User: The target is a bacterial Gp6-like head-tail connector protein: MSVIKLAVAKGYLDVIHNADDAKLQALLDGAEDEAAQYMNKALDDLSTDDGLPGSVVLGVMLLLQAAYQATPDDAEKLRRAAEVKLAPYRCGWGA

The starting design is a 63-residue minibinder: MNENFLNNIIDIMKELGLIDPKSGKYSPKVLKLISIVILRYFDNKVSIEELREFIKEKAEEMQ

A model of the two together, with the target as the first chain:
């Protein structure tokens, strides 16, 4: 189960069929968990009535793309970019 | 890669009307455009002007 809707993830990845829905949901859940671990913050704590901040959604989408369809080289680039975008949300860490 | 590169992408997209500056949310198409720009220029030195021209061109192609 994920905070970001599967339909949003499919739109981002340009997936128009349903054949991979179970796989995509699992990868989306993993990407959200990875982002939450990086930020040391649950996505639900960042969510408002309007949903997650766009920067957090972007970070999760980059991690998902890295897992689902990217070449190894592109995956490294996407993951590094995701960390940069998520870094402002990190909390509880030293100075 | 640094935070300024990614912020520059977002700022340019706001200037071009691709992102509502009041929203703080991104559509799936906008998210995809951001990823395309990231992959194109990751770890590359690029001017703001070159970024703007690339983003503008890619946004038009995606219509």
């Amino acid at each position: 189960m994920s905070v970001i809707k599967l339909a949003v993830a499919k739109g981002y990845l340009d997936v128009i069929h349903n054949a991979d829905d179970a796989k995509l949901q699992a990868l989306l859940d993993g990407a959200e968990d990875e982002a939450a671990q990086y930020m040391n913050k649950a996505l639900d704590d960042l969510s408002t009535d309007d949903g997650l901040p766009g920067s957090v959604v972007l970070g999760v989408m980059l991690l998902l793309q890295a897992a689902y369809q990217a070449t190894p080289d592109d995956a490294e680039k996407l993951r590094r970019a995701a960390e940069v975008k998520l870094a402002p949300y990190r909390c509880g860490w030293g100075a | 890669m640094n935070e300024n590169f990614l912020n520059n992408i977002i700022d340019i997209m706001k200037e071009l009307g691709l992102i509502d500056p009041k929203s703080g949310k991104y559509s799936p198409k906008v998210l995809k455009l951001i990823s395309i720009v990231i992959l194109r220029y990751f770890d590359n030195k690029v001017s703001i002007e070159e970024l703007r021209e690339f983003i503008k061109e890619k946004a038009e192609e995606m219509q």

Where does it sit?

Advisor: The binder's second helix lies along a largely hydrophobic surface formed by target Tyr12, Leu58, Leu62, Leu78 and Ala81, with charged Asp74, Lys77 and Arg80 at one end. Its first helix touches target Val84 and Lys85, and the loop between meets target Asp50 and Gly54. Every structure and binding effect here is computed, not measured.

User: Will the target be bound less tightly after the binder swaps Asn2Asp/Ile10Met/Lys32Tyr?

Advisor: Yes, less tightly, by prediction. Binder Tyr32 still rests on target Tyr12 but lacks the lysine's hydrogen bond to target Gln69. That may be the cost, though this step isolates none of the swaps. The parent sequence, meaning the best so far, changes only when a step improves on it.

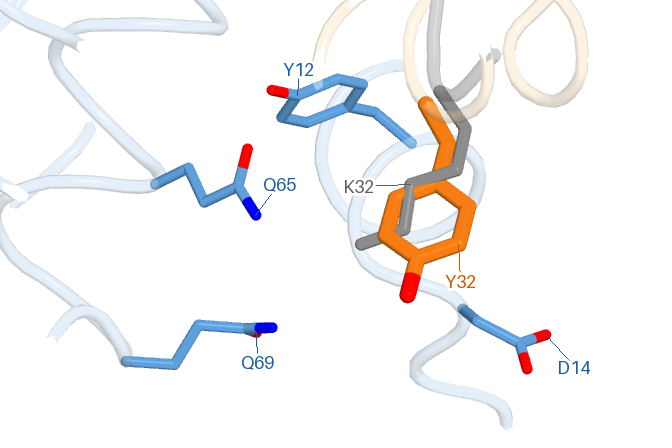
Lys32Tyr, with the old side chain gray, the new one orange, and target Tyr12, Asp14, Gln65 and Gln69 blue. Here and below, any dashes link polar atoms that lie close in one sampled model; some don't hold up in repeat predictions, and the text doesn't count them.

User: Does Phe42Leu do anything to binding at all?

Advisor: Yes, it strengthens predicted binding and joins the parent sequence. This loop residue keeps target Lys77 and lets go of Arg80, while binder Leu6 gains target Ala81. The smaller side chain may let the binder settle better.

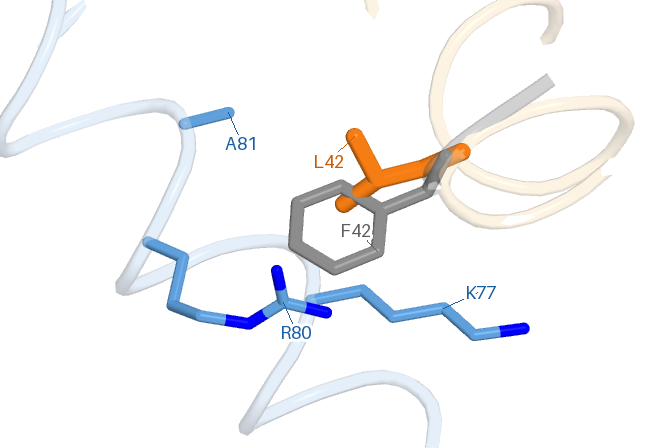
Phe42Leu beside target Lys77, Arg80 and Ala81.

User: Sort Leu31Phe/Ser35His into one of three bins: stronger binder, weaker binder, or no change.

Advisor: Weaker binder, by a large predicted margin. In the second helix, Phe31 adds target Met61 and Leu62, and His35 trades target Tyr12 for Gln65 and Leu78. But the backbone hydrogen bond from binder Gly24 to target Gly54 breaks, suggesting that the combined bulk displaces the loop.

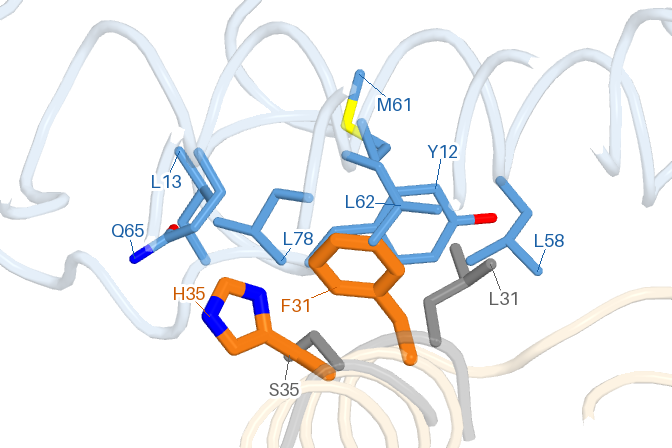
Leu31Phe/Ser35His among target Tyr12, Leu58, Met61, Leu62, Gln65 and Leu78.

User: Will the target be held less tightly after Leu6Lys/Ser35Ala?

Advisor: Yes, far less tightly, the prediction says. No reliable bound arrangement emerges, so the new contacts are unknown. Binder Leu6 lies against target Ala81, Val84 and Lys85, where another lysine plausibly fits poorly, but changing Ser35 beside target Tyr12 could also matter.

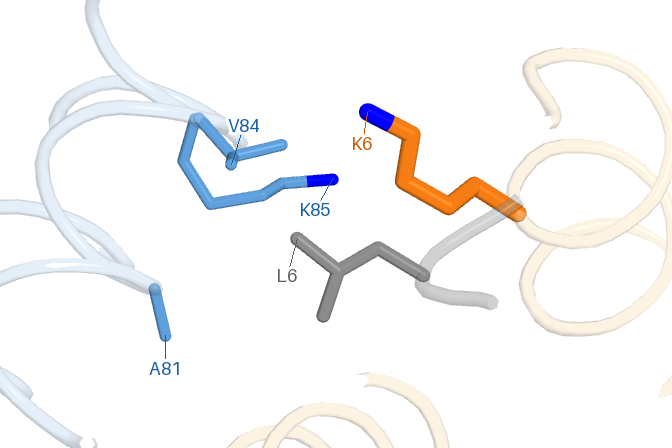
Leu6Lys near target Ala81, Val84 and Lys85.

User: Does Lys25Leu/Leu39Tyr affect binding at all?

Advisor: Yes, it weakens modelled binding. Binder Leu25 still touches target Asp50, but its side chain cannot hydrogen-bond to the backbone there or at target Leu52, as lysine does. Binder Tyr39 loses the leucine's hold on target Asp74, Lys77 and Leu78, and the binder shifts. Either swap could be responsible.

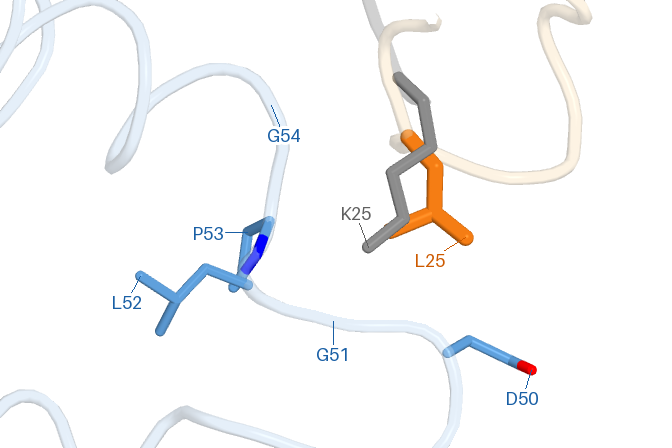
Lys25Leu alongside target Asp50 through Gly54.

User: Which bin takes Met1Leu/Leu39Ala: stronger, weaker, or no change?

Advisor: A much weaker binder is predicted. The binder's first residue moves from target Val84 to Ala81, and Ala39 makes no lasting contact. Alanine is probably too short to cover target Asp74, Lys77 and Leu78, though its share of the loss is uncertain.

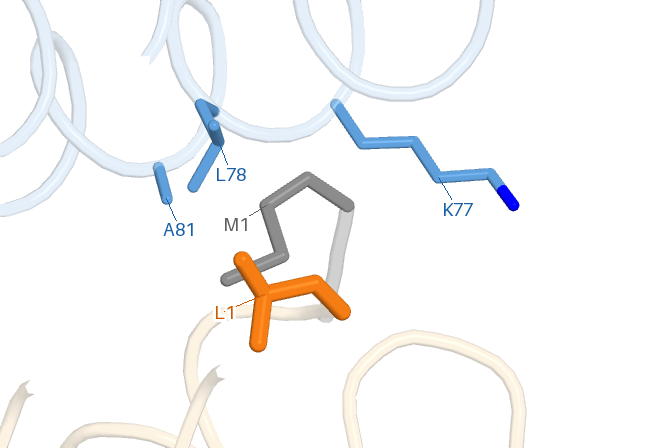
Met1Leu near target Lys77, Leu78 and Ala81, with the old binder overlaid on the new pose.

User: Will binding be looser after Tyr26Val/Ser35Tyr/Leu42Trp?

Advisor: Yes, it is predicted to be far looser. In the parent sequence, Tyr26 covers target Gly54 and Leu58, Ser35 meets target Tyr12, and Leu42 meets target Lys77. Shrinking the first and enlarging the others may spoil the fit, but the variant cannot be placed reliably enough to tell.

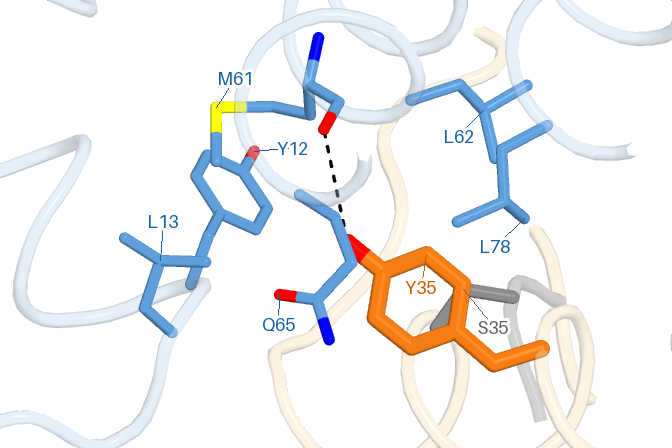
Ser35Tyr amid target Tyr12, Met61, Leu62, Gln65 and Leu78.

User: Does Asn2Asp/Tyr41Phe do anything to binding?

Advisor: Yes, it strengthens computed binding, and both swaps are kept. Binder position 2, previously without a stable contact, now forms a salt bridge with target Arg80, while position 41 stays off the target. The bridge is a plausible cause, but Asn2Asp is not isolated and also appears in the unfavorable first step.

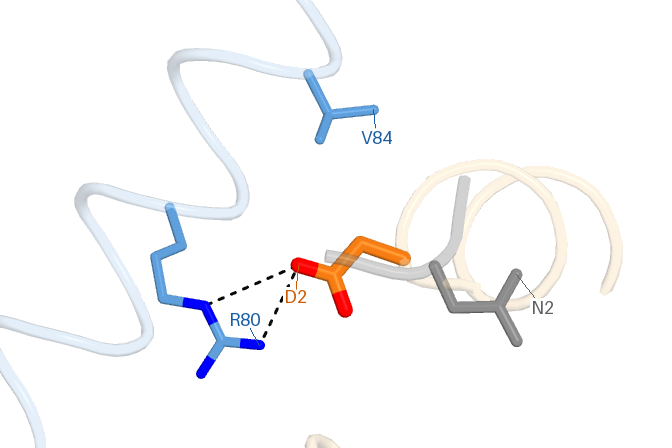
Asn2Asp near target Arg80 and Val84.

User: Sort Leu6Glu/Lys25Tyr: stronger, weaker, or no change?

Advisor: Far weaker, by prediction. Binder Glu6 loses target Val84, and Tyr25 gives up the hydrogen bonds to the target's backbone. The binder shifts, breaking the bridge from its Asp2 to target Arg80. New contacts, including binder Lys32 with target Asp14, apparently cannot compensate.

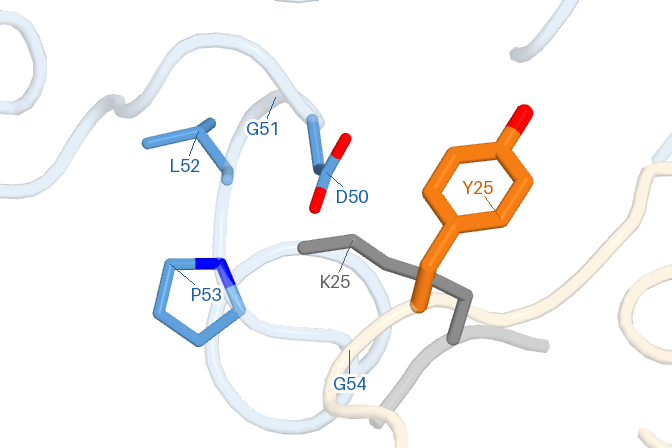
Lys25Tyr alongside target Asp50 through Gly54.

User: Will the target be bound less tightly after Ile38Val?

Advisor: No, about equally tightly in the prediction, so the parent sequence keeps isoleucine. The shorter side chain retains target Ala81 and loses Leu62, while binder Lys25 gains a hydrogen bond to the backbone of target Gly51. This helix position seems to tolerate one carbon fewer.

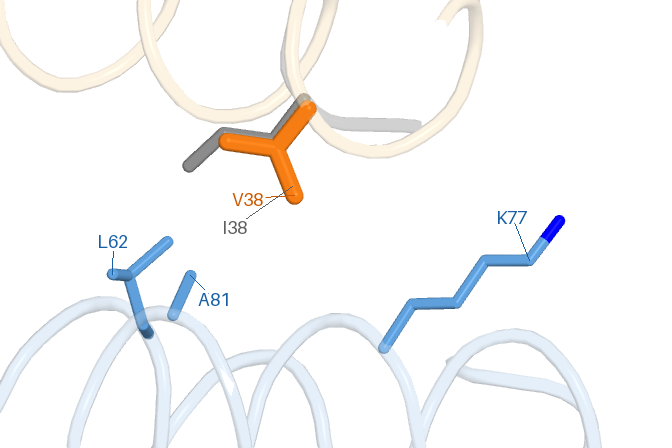
Ile38Val facing target Leu62, Lys77 and Ala81.

User: Does Tyr26Phe/Ile36Val/Leu39Val change binding at all?

Advisor: Yes, it greatly weakens predicted binding. Binder Phe26 keeps the tyrosine's contacts, position 36 stays off the target, and Val39 holds target Asp74 and Leu78 but loses Lys77. Valine's shorter reach may contribute, but the contacts hardly explain so large a drop.

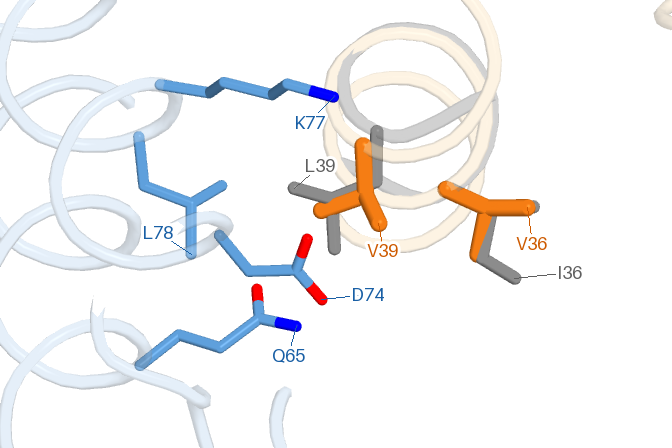
Leu39Val/Ile36Val with target Gln65, Asp74, Lys77 and Leu78.

User: Is Ser35Ala/Leu39Arg a stronger binder, a weaker one, or no change?

Advisor: A weaker one, as modelled. Binder Ala35 keeps target Tyr12 but lacks the hydroxyl that now bonds to target Gln65 in the parent sequence. Binder Arg39 leaves the leucine's patch to hydrogen-bond with the backbone of target Tyr12 and Leu13. The binder moves, losing contacts with target Gly11, Arg80 and Val84, which may outweigh the new bonds.

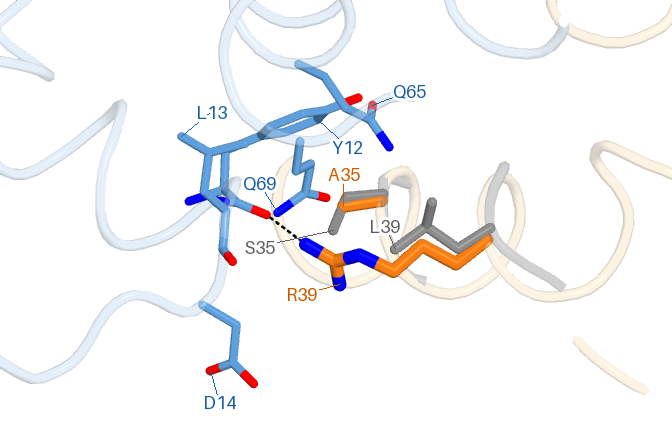
Leu39Arg/Ser35Ala near target Tyr12, Leu13 and Gln65, with the old binder overlaid on the new pose.

User: Will the target be held less tightly after Glu3Gln?

Advisor: Yes, less tightly, by prediction. Either residue lies on target Val84 from the first helix, so the contacts do not explain why removing the charge hurts.

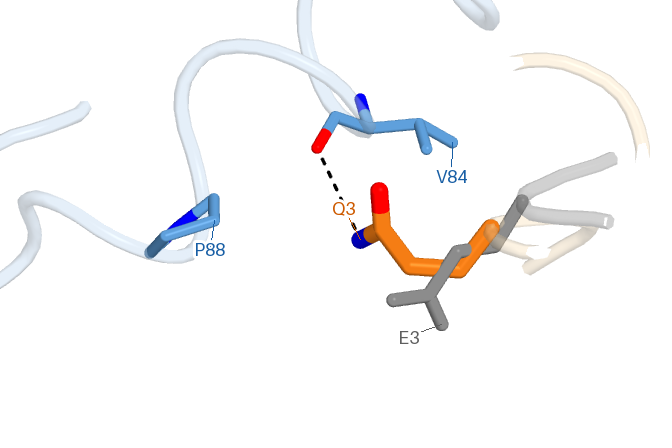
Glu3Gln beside target Val84 and Pro88.

User: Does Leu31Ile/Leu42Pro do anything to binding?

Advisor: Yes, it is expected to weaken it. Binder Ile31 adds target Met61, but Pro42 loses target Arg80, which Leu42 touches in the current parent sequence. The salt bridge from binder Asp2 also goes. Proline may constrain the loop, and isoleucine suits helices less than leucine, so either could contribute.

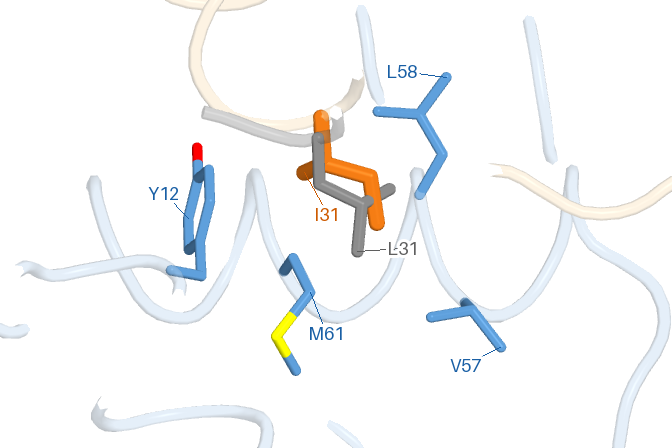
Leu31Ile among target Tyr12, Val57, Leu58 and Met61.

User: Sort Val30Ala/Leu31Met: stronger binder, weaker binder, or no change.

Advisor: Stronger binder, by prediction, and both swaps enter the parent sequence. Binder Met31 keeps target Tyr12 and Leu58 and adds Val57 and Met61. Phenylalanine and isoleucine reach target Met61 too, so methionine's advantage may be its flexible, unbranched shape. Position 30 has no lasting contact, but alanine could help by favoring the helix.

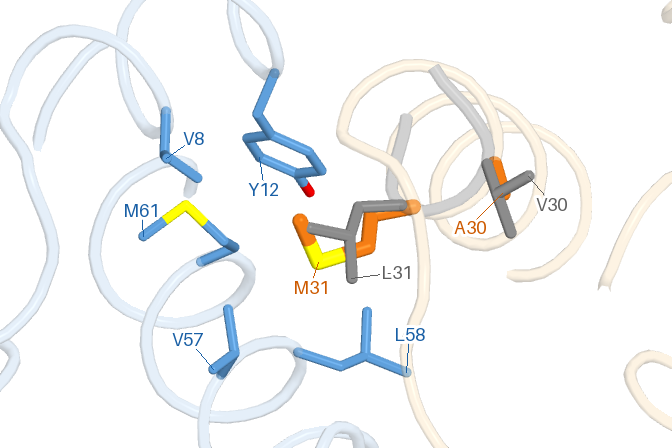
Leu31Met/Val30Ala with target Val8, Tyr12, Val57, Leu58 and Met61.

User: Will binding be looser after Glu3Ile/Lys32Glu/Asp43Glu?

Advisor: Yes, much looser, as computed. Binder Ile3 keeps target Val84, but Glu32 leaves target Tyr12 and puts a negative charge near target Asp14. Binder positions 2 and 43 both lose their salt bridges to target Arg80. Poorer charge pairing is a likely cause, though no single swap can be blamed.

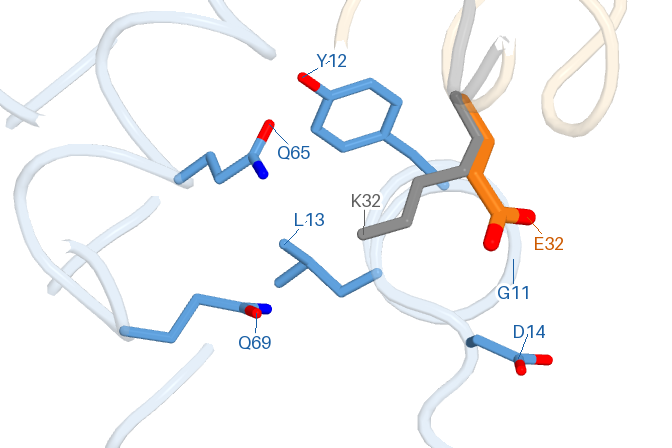
Lys32Glu near target Tyr12, Asp14, Gln65 and Gln69.

User: Does Glu3Gln/Pro28Ile/Ile38Val affect binding at all?

Advisor: Yes, it strengthens predicted binding, and all three are kept. Binder Ile28 adds target Val8 to the proline's Gly11 and Tyr12, Val38 trades target Leu62 for Lys77, and Gln3 stays on target Val84. Binder Lys32 also gains a salt bridge to target Asp14. Alone, Glu3Gln is unfavorable and Ile38Val neutral, which points toward the extra hydrophobic reach of Ile28, although those steps use an earlier parent sequence.

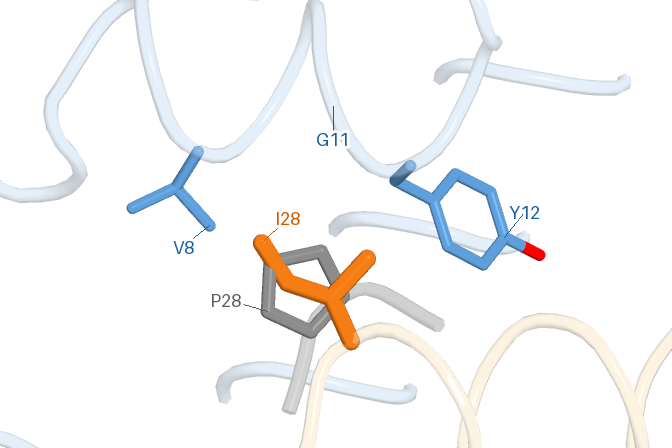
Pro28Ile beside target Val8, Gly11 and Tyr12.

User: Which bin takes Leu39Glu: stronger, weaker, or no change?

Advisor: Far weaker, by prediction. Binder Glu39 still touches target Asp74 and Leu78 and gains a hydrogen bond to target Gln65, but it sets two negative charges side by side. Repulsion from target Asp74 may be why binder Asp2, Leu42 and Asp43 all lose target Arg80.

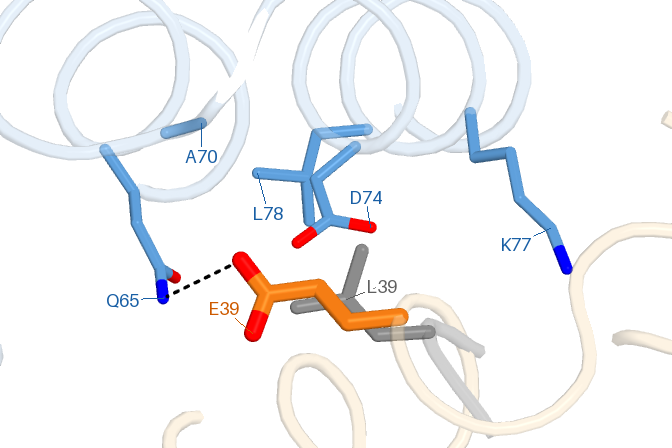
Leu39Glu among target Gln65, Asp74, Lys77 and Leu78.

User: Which design comes out best overall?

Advisor: The one carrying Asn2Asp/Glu3Gln/Pro28Ile/Val30Ala/Leu31Met/Ile38Val/Tyr41Phe/Phe42Leu. It is predicted to bind far better than the start, with a confidently modelled interface.

Its sequence is: MDQNFLNNIIDIMKELGLIDPKSGKYSIKAMKLISIVVLRFLDNKVSIEELREFIKEKAEEMQ

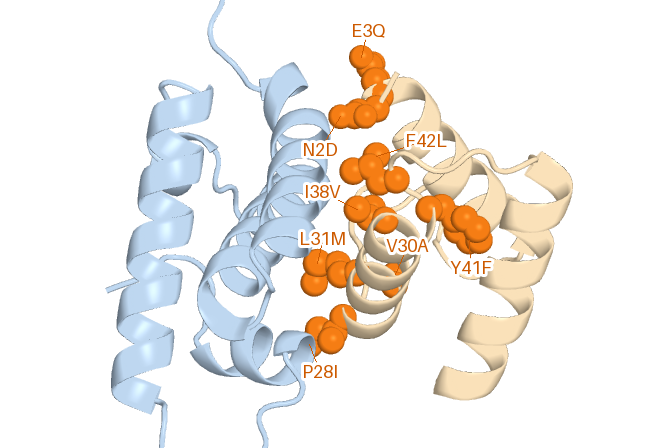
The final complex, with the target pale blue, the binder pale orange, and side chains that differ from the start as orange spheres.

User: What does this target want from a binder?

Advisor: The predictions favor a hydrophobic face on the second helix: isoleucine at 28 against target Val8 and Tyr12, flexible methionine at 31 reaching target Val57 and Met61, and isoleucine at 34 on target Leu58. Valine or isoleucine serves at 38, and leucine suits 39, against target Asp74 and Leu78. Beyond that helix, they favor leucine at 6 over target Ala81 and Val84, and leucine rather than phenylalanine at 42.

Around this face, they favor matched charges, with binder Asp2 and Asp43 at target Arg80 and binder Lys32 at target Asp14. In the binder's loop, Gly24 and Lys25 hydrogen-bond to the target's backbone, while Tyr26 covers target Gly54 and Leu58.

They disfavor acidic side chains at binder positions 32 and 39, next to the target's aspartates. Every step that replaces binder Leu6, Lys25, Ser35 or Leu39 also lowers predicted binding, although only Leu39Glu among those swaps is tested alone. Added bulk that gains local contacts while breaking the loop's hydrogen bonds looks like a poor trade.